# A minibinder against bleomycin resistance protein

The target was bleomycin resistance protein, with the sequence: MSSTSSAAAIFPGLVPELLVTDLEASLAFWVGLCGFDVLYDRPAERFAYLQLGSAQLMLEQVGVSRNWVTGALEAPLGRGVNFQISVPAIEPVVERLAHAGWPLFMAPETTWYETGPTRSGVSQFLVQDPDGYLLRLTTPHGVRA

The starting design, a minibinder of 66 residues, had the sequence: QKARRQQYKALLNTLAEKLLKAYRAGDEEGIEELKNSIRRIAKQYGKSPEEIEEAVEEVVEEVKAQ

Structure prediction before any mutation:
Amino acid sequence: MSSTSSAAAIFPGLVPELLVTDLEASLAFWVGLCGFDVLYDRPAERFAYLQLGSAQLMLEQVGVSRNWVTGALEAPLGRGVNFQISVPAIEPVVERLAHAGWPLFMAPETTWYETGPTRSGVSQFLVQDPDGYLLRLTTPHGVRA
Amino acid sequence: QKARRQQYKALLNTLAEKLLKAYRAGDEEGIEELKNSIRRIAKQYGKSPEEIEEAVEEVVEEVKAQ
């Protein structure tokens, strides 16, 4: 009789590590405004591991610990990359950003796609973090025929 | 440009809130690191060395007034 674990270990297949100019500013954005949690951190290295639902990512401040840098870092960082991150609802995040006076890259929209016999919807908006990393925050909606 | 100014103001307000908490907790190391955070952000947003120190002083005075 094999036992079933009461909590399955979840090992993400991809965890981006973002080099940031200032960790406190990044945490203000990612945790305070976007609603991520800090799973753990290493303060002496200016490093934080974040989670929101199934999304995980790492923040590491440049110039403190070993940084794997592929070229000159000039803002906006992450050029050509965006992170699509699922959230339970985009409206609370948009409200926090608006209250903080933080501008959006693209205003909220809802788009419906054909997916065979049904239509699927997504509500999303785009916003940049303090270093320019582009987030695409999405809430999927399903409509079944 | 307007978006960059808005981001800067929002970041300074958030750092000011953290700085207030550090002052109330007597967290001297946290206070100094948050001042450094303000300096890094001001530099990132194009402030001159003089403007950077003015930004730190302004935030500190605002926090102490609370």
């Amino acid at each position: 009789m094999s036992s079933t674990s009461s909590a399955a270990a979840i090992f993400p297949g991809l965890v981006p590590e973002l080099l940031v100019t200032d960790l406190e500013a990044s945490l203000a954005f990612w945790v305070g405004l976007c609603g991520f949690d800090v799973l753990y951190d290493r303060p002496a290295e200016r490093f934080a591991y974040l989670q929101l639902g199934s999304a995980q990512l790492m923040l590491e401040q440049v110039g403190v610990s070993r940084n794997w840098v592929t070229g000159a870092l000039e803002a906006p960082l992450g050029r050509g990359v965006n992170f699509q991150i699922s959230v339970p609802a985009i409206e609370p995040v948009v409200e926090r950003l608006a209250h903080a006076g933080w501008p959006l890259f693209m205003a909220p929209e809802t788009t419906w796609y054909e997916t065979g016999p049904t239509r699927s919807g997504v509500s999303q908006f785009l916003v940049q973090d303090p270093d320019g990393y582009l987030l695409r925050l999405t809430t999927p909606h399903g409509v079944r025929a | 440009q307007k978006a960059r100014r808005q981001q800067y103001k929002a970041l300074l307000n958030t750092l000011a809130e953290k700085l207030l908490k550090a002052y109330r907790a007597g967290d001297e190391e946290g206070i100094e690191e948050l001042k450094n955070s303000i300096r890094r952000i001001a530099k990132q947003y194009g402030k001159s060395p003089e403007e950077i120190e003015e930004a730190v002083e302004e935030v500190v005075e605002e926090v102490k007034a609370q």

Nothing here was measured; every structure and every effect on binding is a computed prediction.

## The second helix and the target's Asp22

The first mutant put valine in place of the binder's Ile41, a second-helix residue that rested against Asp22 and Ala25 of the target. The predicted call was no appreciable change in binding, and the starting design remained the current lead. Valine, shorter by one carbon, kept the contact with Asp22 and lost the one with Ala25. Reaching that alanine apparently mattered little in this setting.

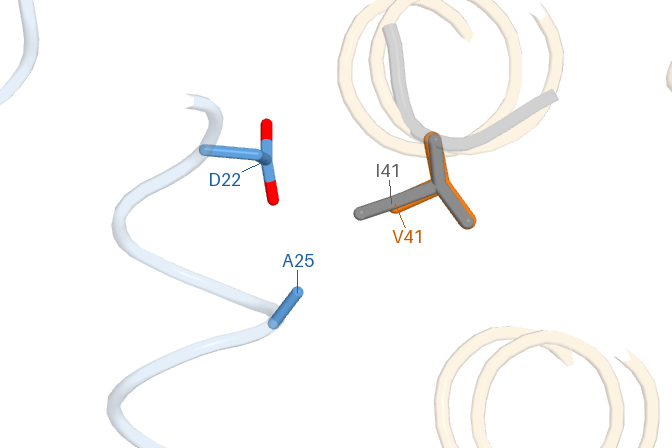
Valine (orange) in place of the binder's Ile41 (gray), with the target's Asp22 and Ala25 in blue. The close-ups each come from a single predicted structure, whose polar contacts are dashed; some don't hold up in repeat predictions, and the text doesn't count them.

Next came asparagine in place of the neighbouring Arg40, which formed a salt bridge with the target's Asp22. Should the binder carry this mutation, the prediction ran, its affinity would fall. The mutant could not be placed reliably on the target and was set aside. Asparagine is short and neutral, so loss of the salt bridge was the likely cause.

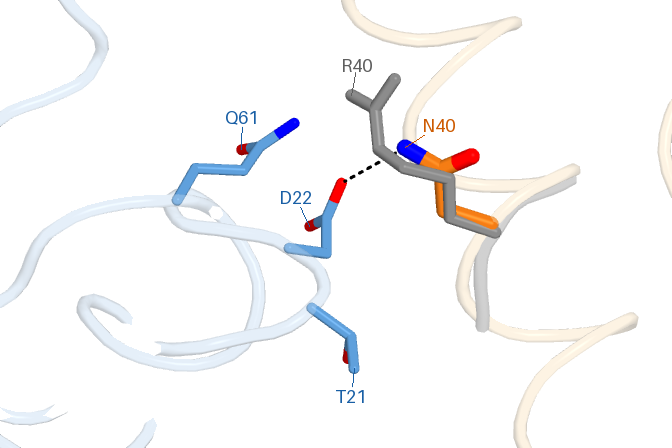
Asparagine in place of the binder's Arg40, with the target's Thr21, Asp22 and Gln61.

## Along the first helix

Glutamate was put in place of the binder's Gln6, which lay against Pro103 in a target loop. This mutant's computed binding was weaker than that of the current lead. No dependable arrangement of the complex emerged. Because glutamate has nearly the shape of glutamine, the result pointed to the added negative charge, which a proline ring could do nothing to balance.

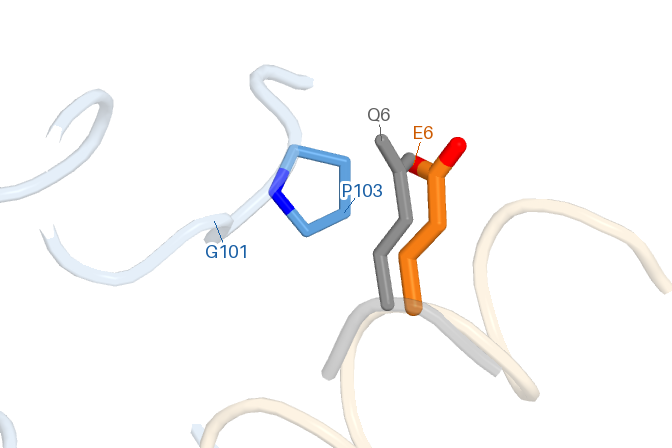
Glutamate in place of the binder's Gln6, with the target's Gly101 and Pro103.

Another mutant had methionine in place of the binder's Leu11, which nestled among the target's Ala25, Trp102 and Pro130. Owing to this mutation, the modelled complex weakened, and its geometry became uncertain. Both side chains are hydrophobic, which suggested that this patch favored the branched shape of leucine over a longer, more flexible chain.

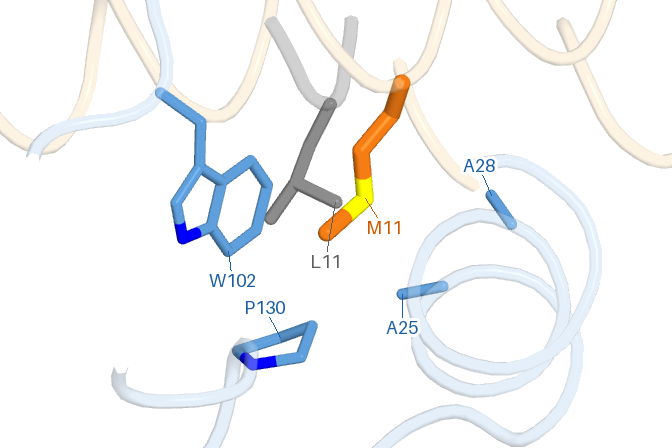
Methionine in place of the binder's Leu11, with the target's Ala25, Ala28, Trp102 and Pro130.

Valine was examined in place of the binder's Lys18, which made a salt bridge with the target's Glu24 and a hydrogen bond to that residue's backbone. The predicted call was reduced binding. The new contacts could not be read with confidence, but a short hydrocarbon side chain can supply neither interaction, and that probably accounted for the decline.

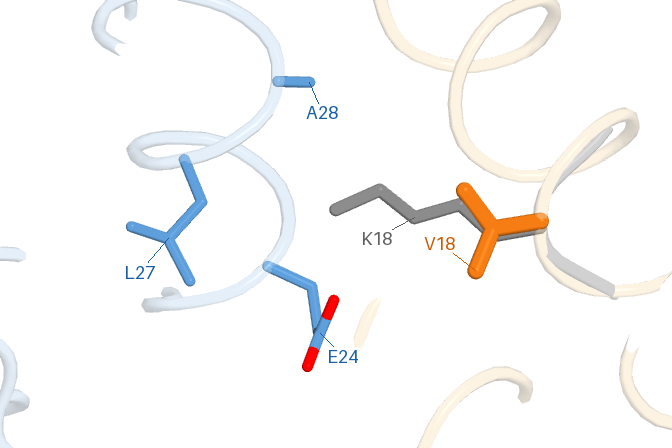
Valine in place of the binder's Lys18, overlaid on the earlier design's pose, with the target's Glu24, Leu27 and Ala28.

## The target loops at Pro103 and Pro130

Near the start of the first helix, lysine went in place of the binder's Ala3, which only grazed the target's Pro103. Were the binder to carry it, affinity was expected to hold about steady, and the mutation was not kept. The lysine lay against Pro103 and donated a hydrogen bond to the backbone of the target's Leu104. These contacts brought no clear benefit, perhaps because restraining a flexible, well-hydrated side chain cost as much as they returned.

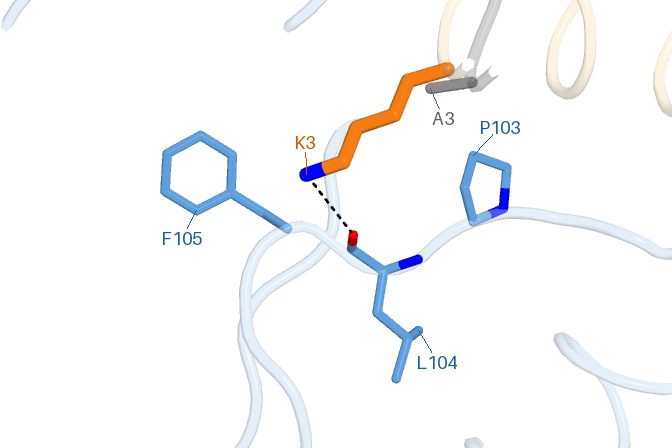
Lysine in place of the binder's Ala3, with the target's Pro103, Leu104 and Phe105.

The next mutant assessed had glutamate in place of Ala10, a first-helix residue that sat against the target's Trp102. Its predicted binding was weaker than that of the current lead, and no trustworthy binding mode was found. A larger, charged side chain plausibly fitted poorly where a methyl group had met the aromatic residue.

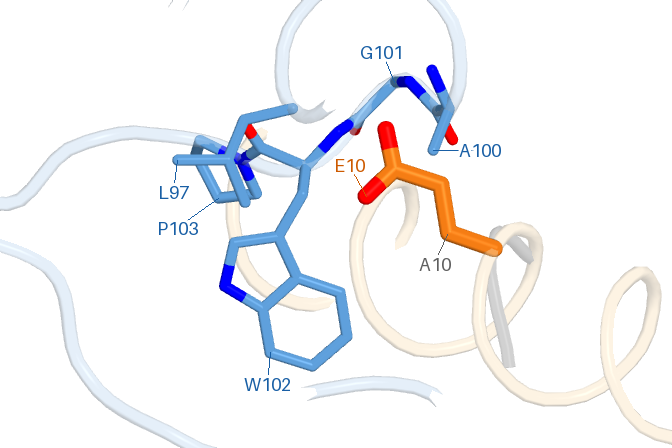
Glutamate in place of the binder's Ala10, overlaid on the earlier design's pose, with target residues including Ala100, Trp102 and Pro103.

Methionine was then tried in place of the binder's Gln6, the glutamine that leaned on the target's Pro103. With this mutation the modelled complex stayed about as strong as before, and the current lead was unchanged. Methionine made the same contact with the proline. Taken with the glutamate mutant, this suggested that the position accepted neutral side chains, polar or not, more readily than an acidic one.

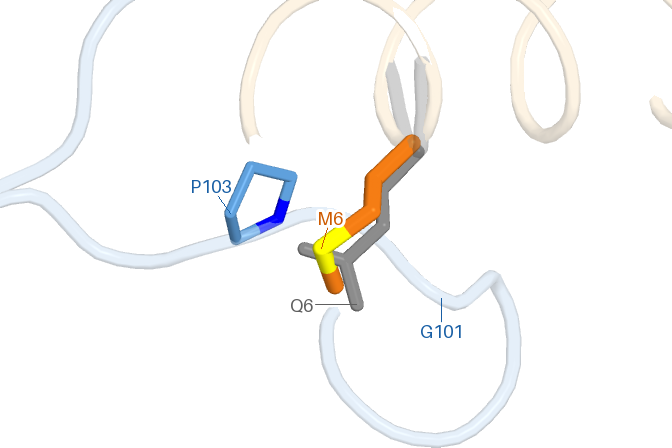
Methionine in place of the binder's Gln6, with the target's Gly101 and Pro103.

On the second helix, valine was examined in place of Tyr45, which had only a glancing contact with the target's Pro130. The prediction was for reduced binding, with the binder's position left unresolved. So light a contact did not explain the loss. The tyrosine may have supported the binder's own fold, or the β-branched valine may have suited this part of the helix poorly.

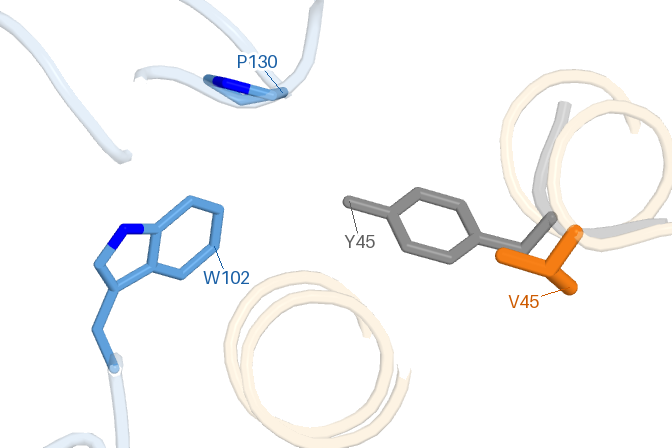
Valine in place of the binder's Tyr45, overlaid on the earlier design's pose, with the target's Trp102 and Pro130.

## Charged target residues facing the second helix

Arginine was put in place of the binder's Glu33, which lay against the target's Arg46 and formed a salt bridge with it. Should the binder carry this charge reversal, its affinity was predicted to rise greatly, and the mutant became the current lead. Arg33 formed a salt bridge with the target's Glu24 instead, although it remained near the like charge of Arg46. The new pairing presumably outweighed that repulsion, perhaps by anchoring the second helix to the glutamate already held by the binder's Lys18.

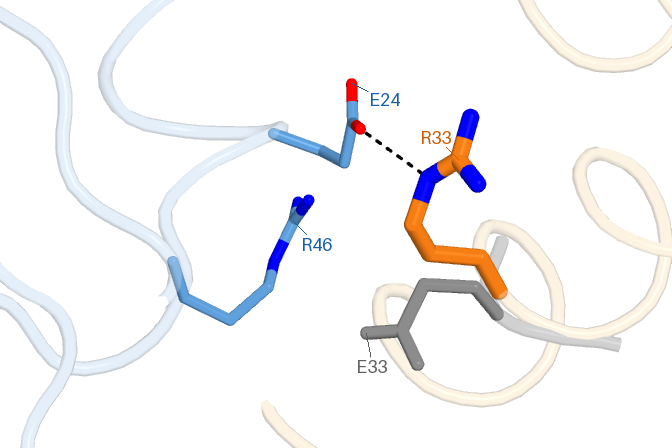
Arginine in place of the binder's Glu33, with the target's Glu24 and Arg46.

With Arg33 retained, the next mutant had arginine in place of the binder's Gln44. That glutamine touched the target's Thr21 and made hydrogen bonds to its Asp131 and to the backbone of its Pro130. Computed binding was weaker than that of the current lead. The arginine preserved the contacts with Thr21 and Pro130, and it pressed against Asp131, exchanging the hydrogen bond there for a salt bridge. The contacts alone did not account for the decline; possibly the bulkier, charged group was costly to withdraw from water.

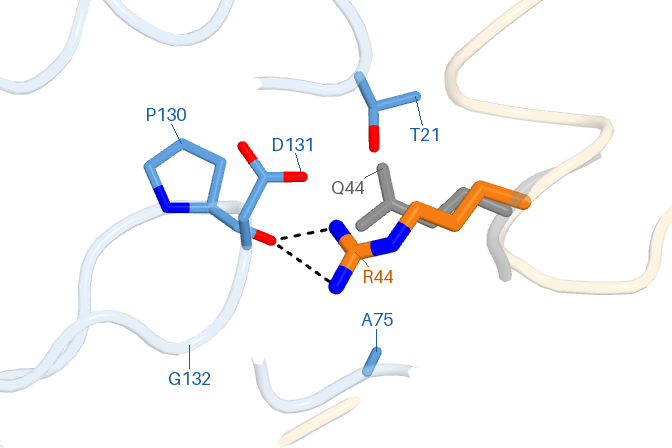
Arginine in place of the binder's Gln44, with target residues including Thr21, Pro130 and Asp131.

## Trp102 and the target surface from Asp22 to Ala28

Glutamine was introduced in place of the binder's Ala10, whose methyl group met the target's Trp102. Owing to this mutation, the predicted complex weakened sharply, and no reliable structure for it emerged. Since neutral glutamine and charged glutamate had both fared poorly here, size seemed the common problem. The helix probably approached the tryptophan too closely to leave room for either.

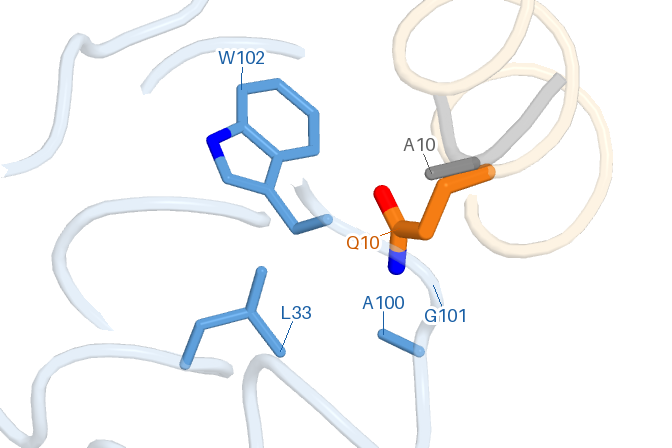
Glutamine in place of the binder's Ala10, with the target's Leu33, Ala100, Gly101 and Trp102.

Histidine was examined in place of the binder's Lys18, which in the current lead held both the side chain and the backbone of the target's Glu24 and also touched its Ala28. The predicted call was a large loss of binding. The mutant's placement was too uncertain to assign contacts. Histidine is shorter than lysine and mostly uncharged at neutral pH, so, like valine, it probably lacked the reach and charge to engage Glu24.

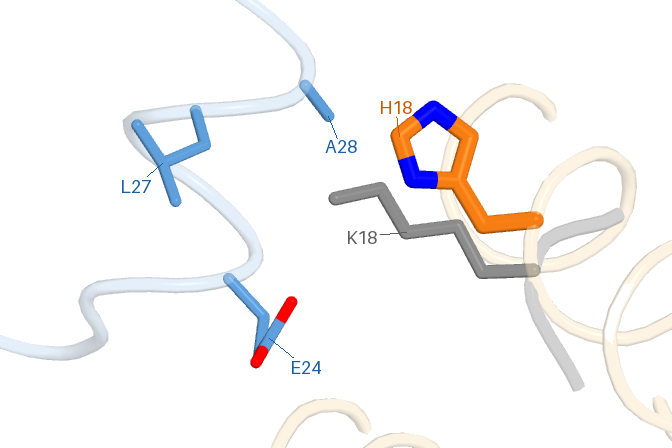
Histidine in place of the binder's Lys18, with the target's Glu24, Leu27 and Ala28.

Valine in place of Ile41 was tried again, now in a binder containing Arg33; the isoleucine still rested on the target's Asp22 and Ala25. Were this binder to carry the mutation, its affinity was expected to rise, and the mutant became the current lead. Val41 only brushed those residues, so added contact was no explanation. Arg33 may have altered how the second helix settled, making a smaller side chain useful. A mutation predicted to be neutral in one background had proved favorable in another.

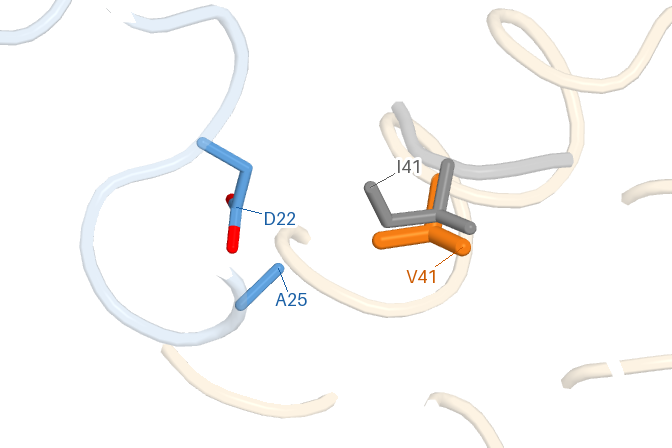
Valine in place of the binder's Ile41, with the target's Asp22 and Ala25.

On the design bearing Arg33 and Val41, lysine went in place of Arg40, which lay along the target's Asp22 and formed a salt bridge with it. This mutant's predicted binding was far weaker than that of the current lead, and it found no well-defined position on the target. Together with the asparagine mutant, it implied that arginine offered more than positive charge, probably through its longer reach and the flat guanidinium group that pairs well with a carboxylate.

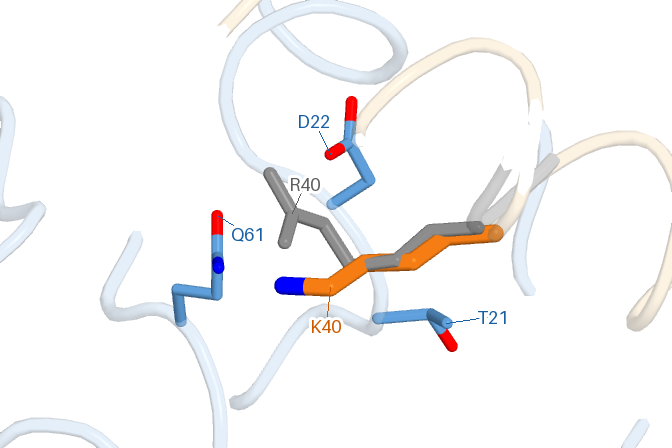
Lysine in place of the binder's Arg40, with the target's Thr21, Asp22 and Gln61.

Methionine was put in place of Thr14, a first-helix residue that touched the target's Ala28. Owing to this mutation, the modelled complex strengthened greatly, and the mutant became the current lead. Met14 kept the contact with Ala28 and extended to the target's Leu33 and Trp102. Its long, flexible side chain probably covered a hydrophobic patch that the short, polar threonine could not reach.

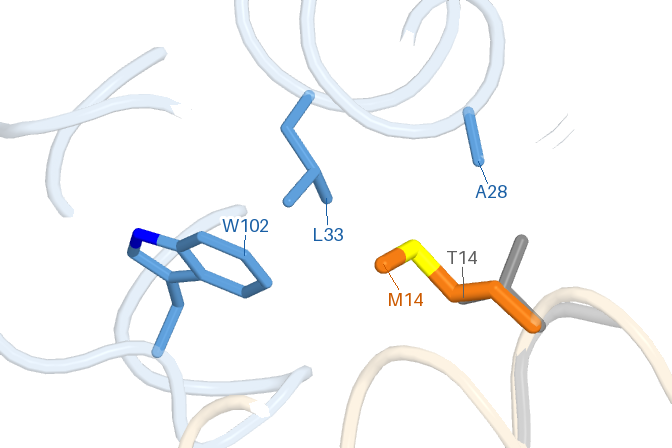
Methionine in place of the binder's Thr14, with the target's Ala28, Leu33 and Trp102.

## The interface as a whole

The best design overall combined Met14, Arg33 and Val41, and was predicted to bind far better than the starting design, with a confidently modelled interface. Its sequence was: QKARRQQYKALLNMLAEKLLKAYRAGDEEGIERLKNSIRRVAKQYGKSPEEIEEAVEEVVEEVKAQ

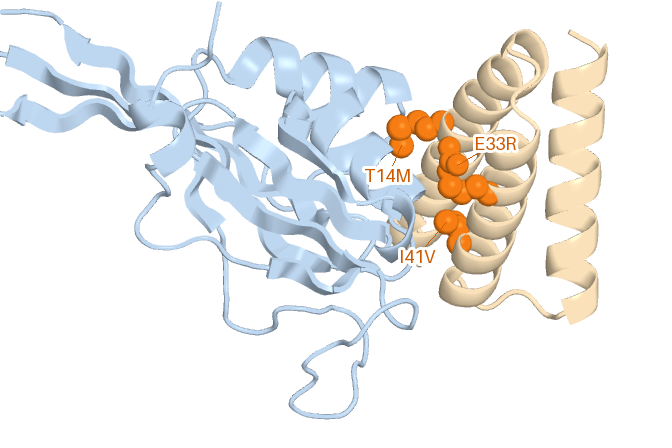
The final complex, with the target in pale blue, the binder in pale orange and the side chains that differ from the start as orange spheres.

On the binder's first helix, the predictions favored a nonpolar face fitted around the target's Trp102: a small alanine at position 10, a branched leucine at 11 and a long methionine at 14 reaching toward the target's Leu33. Beside the target's Pro103 they were more permissive, accepting alanine or lysine at binder position 3 and glutamine or methionine at 6.

For the target's acidic residues, they favored specific polar partners: the binder's Lys18 and Arg33 for Glu24, Arg40 for Asp22, and the neutral Gln44 for Asp131. The binder's Ser37 also made a hydrogen bond to Asp22, though it was never varied. Valine was preferred at position 41 once Arg33 was present, whereas tyrosine was preferred over valine at 45.

The changes to avoid in the binder, by these predictions, were negative charge at position 6, long polar side chains at 10 and shorter, uncharged ones at 18 or 40. Even seemingly compatible choices, namely methionine at 11, lysine at 40 and arginine at 44, were disfavored, suggesting that this target wanted a match in side-chain shape as well as in chemistry.